Interviewer: The target is a bacterial YbaK/aminoacyl-tRNA synthetase-associated domain-containing protein: MTYHPVVNKIISLLKENHIEFETFEHEPVRTSQEAARVRTGYSLKQGAKALIVRAKFNSQDKKFLMVVVPGDKRFDNQKLKNLLKVKDLRFATEDEVGKITDGVQLGGVPPFGNLFNLEVYTDKGLFDQEKIIFNAGDKRFSIGMNSSNYKKIVKPNIDLISQD

The starting design is a 79-residue minibinder: QKDLTKEELRDAAQALAQGDLSYDEAIRRYDELMDAAERAKAAASGEEAEEYERLIIFMEGVFARVMQDRYFLAFFENQ

Predicted structure:
């Protein structure tokens, strides 16, 4: 089974930095219950959901960025707009995600925006979890790792950006 | 080529919550609705412009909720 090349890029990055991690190979999941079964030892709130959004600063200044929130939370659109001082935020289309990530599917996008030249904004609450888990570039492949090591290697902008 | 009324914009945005469109269709529809609302706001003044601003904030909230549910459901994306 061949996974998207981003999977190996992430594994190599972690190994090069001597970061311990766990790998889970599974079928694509449809529910949080299915996710818990295939990601043994991890809860929904330990999930790191990576969303790609388009920020519009003005009619001529638009860019994509990555938002990462805990698996049991939704990002707060208004909090993020206020933080970024943007006119509009919307989700990237599937086609836009594919172009940005060279073919990674929605739901497979890893919280490693640095690999896609995207600024990363991560909800502070993610770091309440000692370990986090995410799809690592393919819906069939998950990586679990220490959240502090994620912070060190990705260096996201951390703020309160999830809904209460 | 009629512009949508405030009521039509509100109804159209709420229709996104019903979930009939594909992920990309919903985003394109949202862009159309937001463009229409912004044009109407720009053509309005005073209290009417403020009414459009409140409508835009409402529409953004509906869309953000719908798309996060649909984006999370992308784990469930039916191929």
């Amino acid at each position: 089974m061949t996974y998207h090349p981003v999977v190996n890029k992430i594994i190599s990055l972690l190994k090069e930095n001597h970061i311990e991690f766990e790998t889970f190979e599974h079928e694509p999941v449809r529910t949080s219950q299915e996710a818990a079964r295939v990601r043994t030892g991890y809860s929904l709130k330990q999930g790191a959901k990576a969303l790609i959004v388009r920020a519009k600063f003005n009619s001529q200044d638009k860019k994509f960025l990555m938002v990462v929130v805990p698996g049991d939370k939704r990002f707060d659109n208004q909090k993020l707009k206020n933080l970024l001082k943007v006119k509009d935020l919307r989700f990237a289309t599937e086609d836009e995600v594919g172009k940005i990530t060279d073919g990674v599917q929605l739901g497979g996008v890893p919280p490693f925006g640095n690999l896609f030249n995207l600024e990363v904004y991560t909800d502070k609450g993610l770091f309440d979890q000692e370990k986090i888990i995410f799809n690592a570039g393919d819906k069939r492949f998950s990586i679990g790792m220490n959240s502090s090591n994620y912070k060190k290697i990705v260096k996201p902008n951390i703020d309160l950006i999830s809904q209460d | 080529q009629k512009d949508l009324t405030k009521e039509e914009l509100r109804d159209a945005a709420q229709a996104l919550a019903q979930g009939d469109l594909s992920y990309d269709e919903a985003i394109r529809r949202y862009d159309e609705l937001m463009d229409a609302a912004e044009r109407a706001k720009a053509a309005a003044s005073g209290e009417e412009a403020e009414e459009y601003e409140r409508l835009i904030i409402f529409m953004e909230g509906v869309f953000a909720r719908v798309m996060q549910d649909r984006y999370f459901l992308a784990f469930f994306e039916n191929q």

How does it sit?

Designer: Its second helix lies along the target's Arg90 to Glu94. Its third crosses the target's Phe91, Leu51 and Leu106, reaching the loop around Thr31. All structures and outcomes here are model predictions, untested by experiment.

Interviewer: The first trial is A64W. What is the predicted effect on binding?

Designer: Improvement, and a large one. Ala64, on the third helix, touches only the target's Asn77. Tryptophan also packs against the target's Phe75, Leu89, Arg90 and Phe91, and hydrogen-bonds to the Leu89 backbone, apparently filling unused space. This becomes the incumbent, our best design so far.

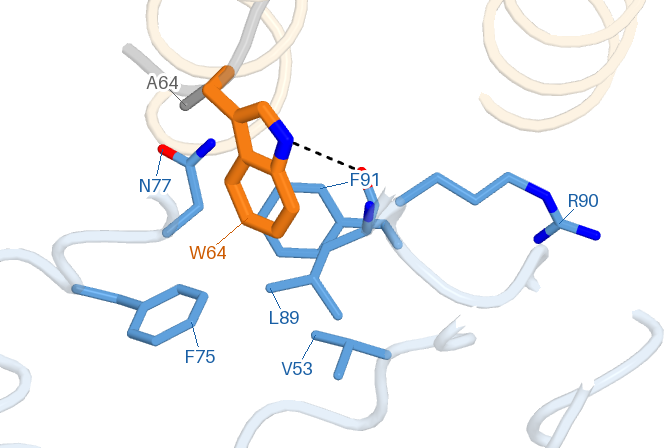
A64W, with the old side chain gray, the new one orange, and target residues including Phe75, Leu89 and Phe91 blue. In every panel, a dashed line is a polar contact in that particular model; the text follows the consensus of the predictions, so the two can differ.

Interviewer: True or false: A74L is predicted to bind less tightly than the incumbent.

Designer: False; they are roughly equal. Ala74, late in the third helix, already rests against the target's Leu106. Leucine only grazes Leu106, Gly107 and Lys139, so its bulk seems to add little. Alanine stays.

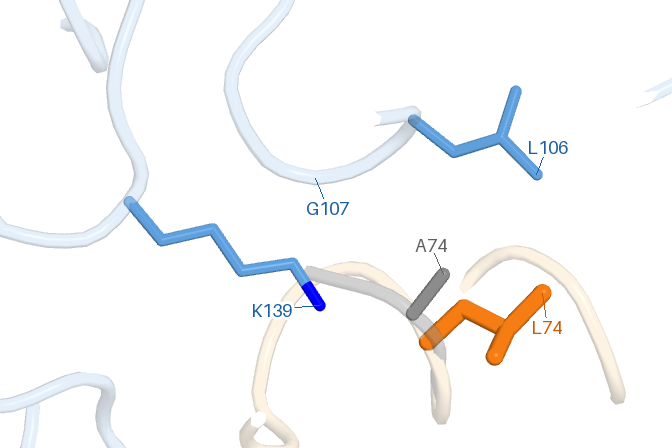
A74L beside the target's Leu106, Gly107 and Lys139.

Interviewer: Does R28Y retain, exceed or fall short of the incumbent's predicted binding?

Designer: It retains it. Arg28, on the second helix, has no lasting target contact. Tyrosine reaches the target's Thr93, but the binder's Tyr30 leaves the target's Asp88. The mutation is dropped.

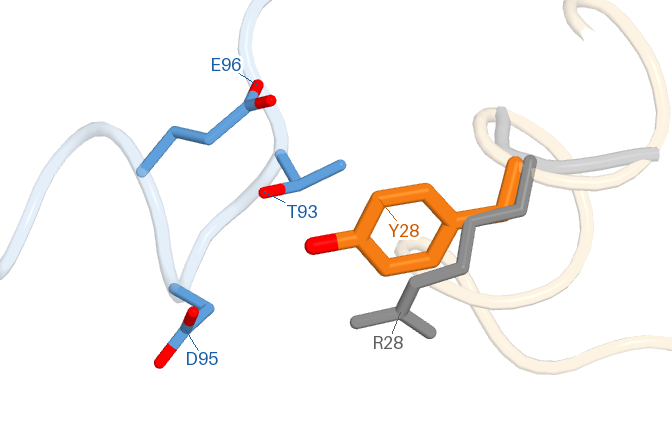
R28Y near the target's Thr93, Asp95 and Glu96.

Interviewer: If F76K were built, would you expect it to beat the incumbent?

Designer: Probably not; it should fall far short. Phe76, ending the third helix, lies against the target's Thr31 and Ser32. Lysine finds no stable partner, the binder shifts, and its second helix loses links to the target's Asp88 and Arg54. The ring may anchor this end, and we keep it.

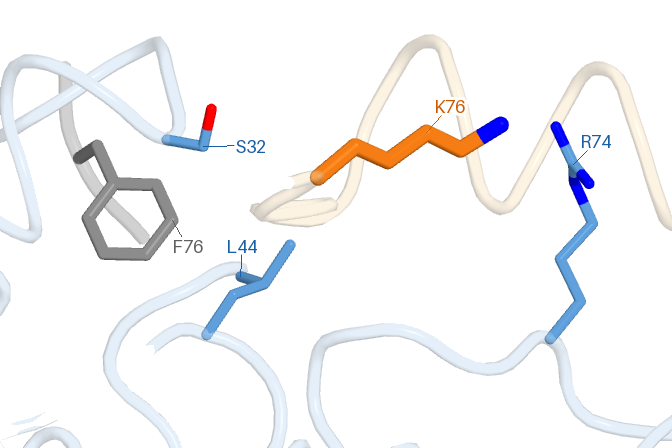
F76K with the target's Ser32, Leu44 and Arg74, the old binder overlaid on the new pose.

Interviewer: What is the predicted verdict on M67V?

Designer: Detrimental, so Met67 stays. Both side chains touch the target's Phe91 from the third helix, but with valine the binder's Tyr71 loses its hydrogen bond to the target's Ala50 backbone. Short, branched valine suits helices less well and may disturb its neighbors.

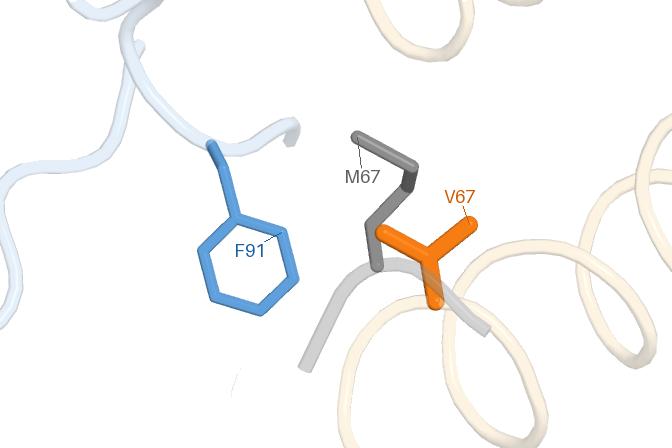
M67V against the target's Phe91.

Interviewer: A verdict on the computed binding consequence of E77G?

Designer: None. Glu77, in the binder's tail, packs against the target's Arg30. Glycine substitutes a backbone-to-backbone hydrogen bond with that residue, seemingly an even trade. The incumbent stands.

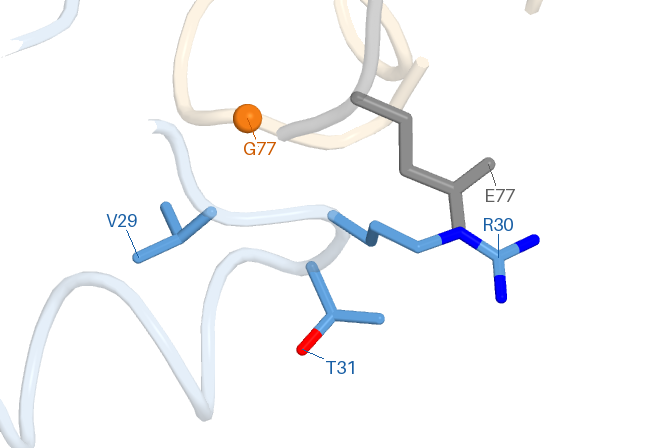
E77G near the target's Val29, Arg30 and Thr31, the old binder overlaid on the new pose.

Interviewer: True or false: W64F, Y71W and F76N together weaken predicted binding.

Designer: True, considerably, and none is kept. Phe64 preserves the packing but lacks the ring NH to bond with the target's Leu89. Asn76 trades the target's Thr31 and Ser32 for Arg30. Trp71 gains contacts, including the target's Ile52 and Val97. Losing Phe76 again is suspicious, but these third-helix mutations cannot be judged separately.

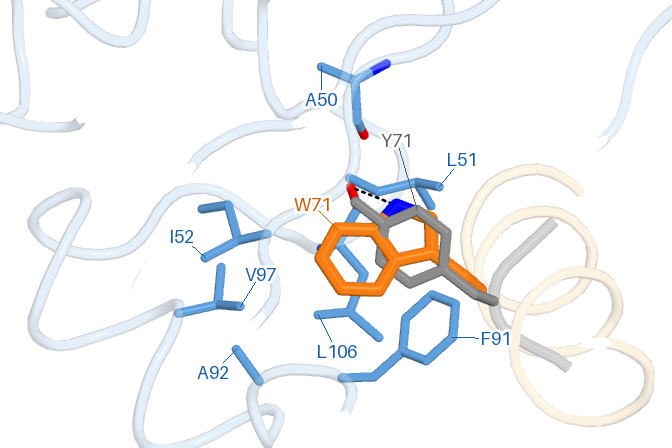
Y71W among the target's Ala50, Leu51, Ile52, Phe91, Val97 and Leu106.

Interviewer: Does F72E match, exceed or fall short of the incumbent in the model?

Designer: It exceeds it. Phe72, on the third helix, packs against the target's Lys49 and Leu51. Glutamate gives up Leu51 but forms a salt bridge with Lys49, which plausibly suits that positive charge better. This is the new incumbent.

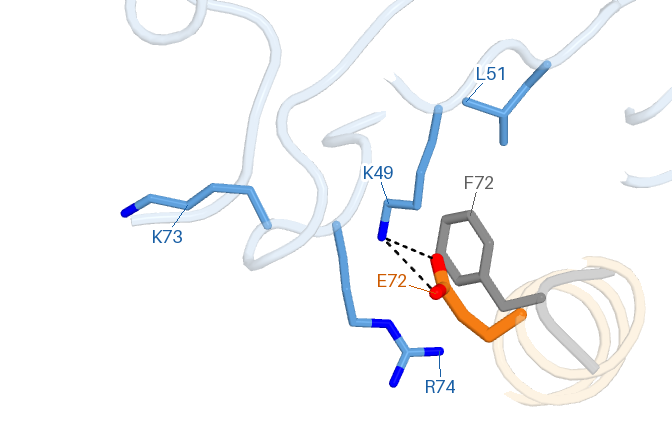
F72E near the target's Lys49, Leu51, Lys73 and Arg74.

Interviewer: Would a Y23T variant be expected to beat it?

Designer: Probably not; it would fall short. Tyr23, early in the second helix, leans on the target's Leu106, and threonine seems too short to reach. The binder's Phe63 also loses the target's Phe91. We stay with tyrosine.

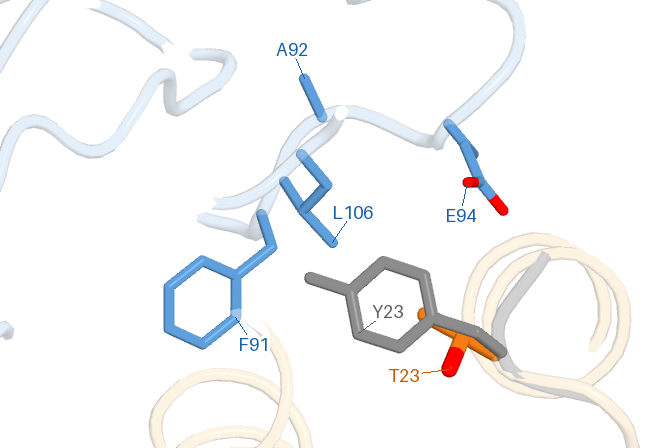
Y23T near the target's Phe91, Ala92, Glu94 and Leu106.

Interviewer: Your predicted verdict on Y23F, I27T and F63Y together?

Designer: Beneficial, and all three join the incumbent. Phe23 holds the target's Leu106 and adds Phe91. Thr27, a turn along, releases Phe91 but keeps Arg90 and Thr93. On the third helix, Tyr63 adds a hydrogen bond to the Phe91 backbone, while Tyr71 switches its backbone partner from the target's Ala50 to Ile52. The fit around Phe91 may be better, though no single mutation can take the credit.

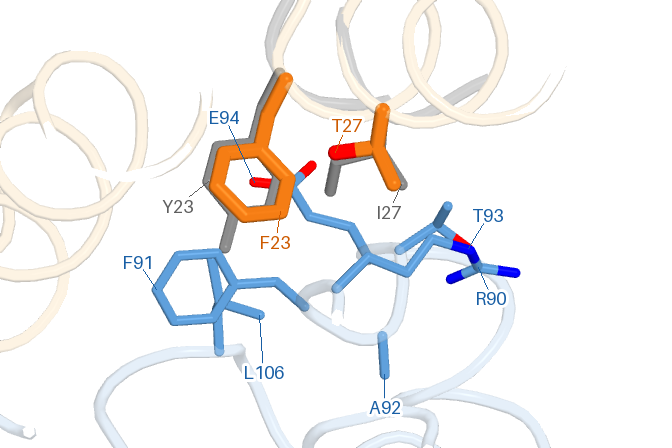
Y23F and I27T beside the target's Arg90, Phe91, Thr93 and Leu106.

Interviewer: What does F23V do to modelled binding?

Designer: Decline. Valine loses the target's Phe91 and Leu106, and the binder's Tyr71 loses its bond to the target's Ile52. Taken with threonine's result, this suggests that position 23 needs a ring's reach, beyond simply being hydrophobic. Phe23 remains.

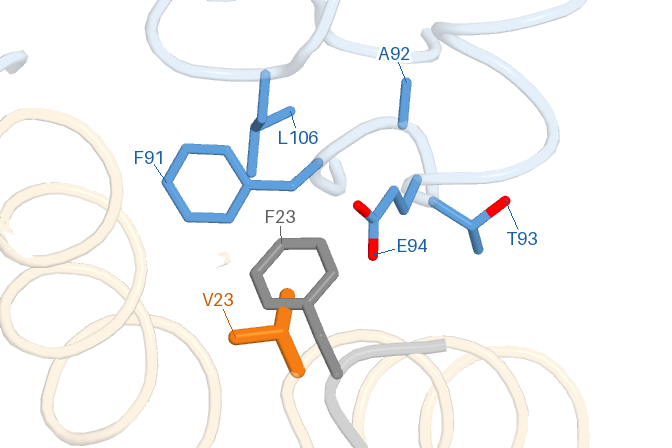
F23V near the target's Phe91, Thr93 and Leu106.

Interviewer: True or false: M34W loosens predicted binding.

Designer: False; it is about level. Met34, on the second helix, just brushes the target's Asp88. Tryptophan hydrogen-bonds to Asp88 and packs on the target's Lys56 and Lys87. Those contacts don't explain the tie, and the mutation isn't kept.

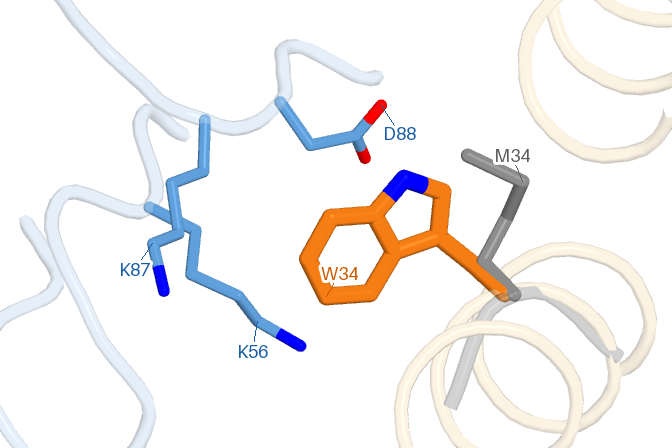
M34W beside the target's Lys56, Lys87 and Asp88.

Interviewer: With Y63F, E72F and E77D, is the incumbent's predicted binding retained, exceeded or missed?

Designer: Missed by a wide margin, so all are discarded. Phe63 cannot hydrogen-bond to the target's Phe91 backbone, Phe72 forfeits the salt bridge to its Lys49, and the shorter Asp77 loses its Pro28. The earlier trial at position 72 suggests the salt bridge matters, but its share here is unknown.

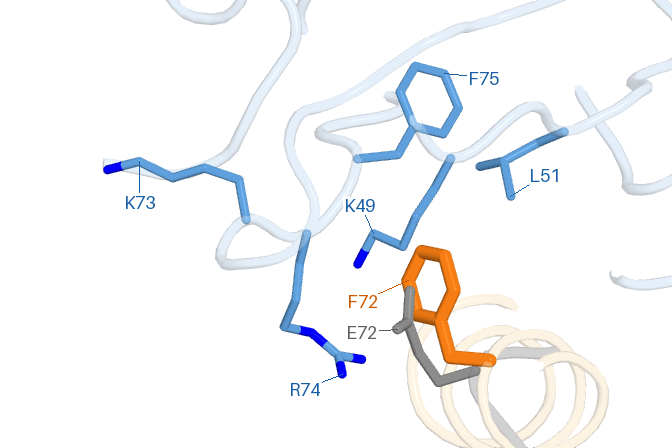
E72F near the target's Lys49, Leu51 and Arg74.

Interviewer: Would a variant carrying Q18R, M34W and A74L be expected to win?

Designer: Probably not; they'd be even. Position 18, on the first helix, has no persistent target contact with either residue. Trp34 again meets the target's Lys56, Lys87 and Asp88. Leu74 keeps alanine's packing on the target's Leu106 and backbone bond to Lys139. Nothing is carried forward.

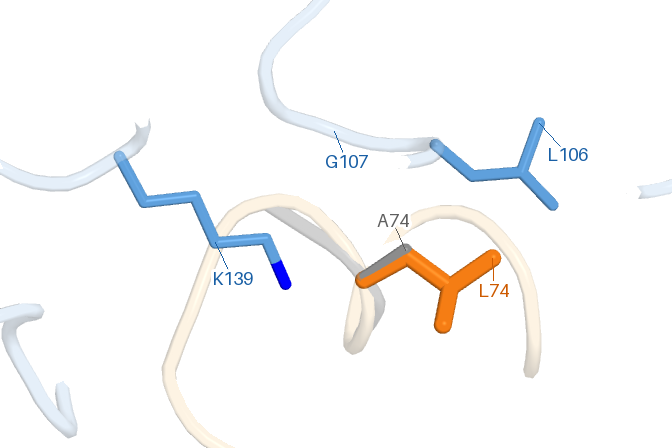
A74L with the target's Leu106, Gly107 and Lys139.

Interviewer: And the predicted verdict on R28Y in the present incumbent?

Designer: Neutral. Arg28 skims the target's Thr93 and Asp95, while tyrosine packs against Thr93 and hydrogen-bonds to it. This edge position seems to contribute little either way, and arginine stays.

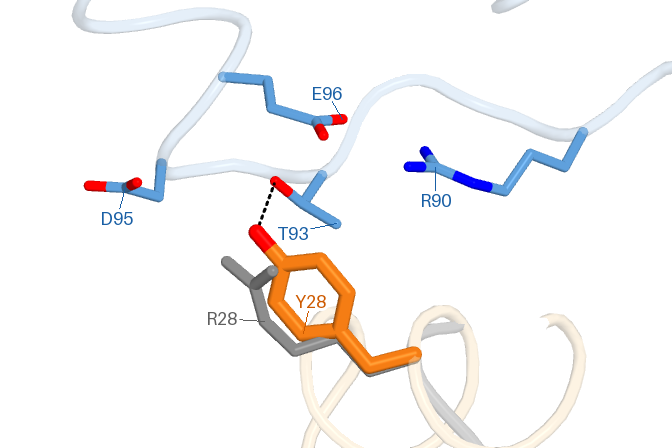
R28Y near the target's Arg90, Thr93 and Asp95.

Interviewer: A verdict on the predicted effect of N78D?

Designer: None. Asn78, in the tail, hardly meets the target's Arg30. Aspartate packs against the target's Pro28, but the binder's Glu77 loses that same contact, so the exchange may cancel out. The incumbent is unchanged.

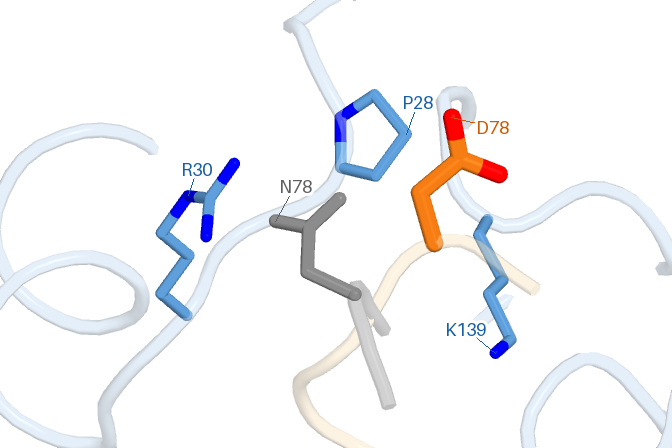
N78D near the target's Pro28, Arg30 and Lys139.

Interviewer: Which design is best overall?

Designer: The one carrying A64W, F72E, Y23F, I27T and F63Y. It has a confidently modelled interface and is predicted to bind far better than the start: QKDLTKEELRDAAQALAQGDLSFDEATRRYDELMDAAERAKAAASGEEAEEYERLIIFMEGVYWRVMQDRYELAFFENQ

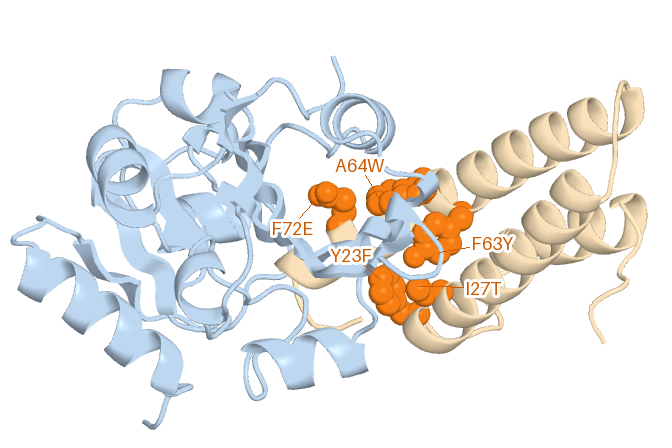
The final complex, with the target pale blue, the binder pale orange, and side chains that differ from the start as orange spheres.

Interviewer: So what does this target want from a binder?

Designer: The predictions favor aromatic packing around the target's Phe91 and Leu106, reinforced by hydrogen bonds to its backbone. On the binder, that means tryptophan at 64, a ring at 23 and methionine rather than valine at 67. Tyrosines at 63 and 71 supply further backbone bonds, though neither was varied alone. Glutamate at 72 suits the target's Lys49, and phenylalanine at 76 suits the loop around its Thr31.

The predictions argue against small side chains at 23 or 64, and against trading Phe76 for lysine. Extra bulk at 34 or 74, tyrosine at 28 and the single tail mutations bring no predicted gain, even where they add contacts.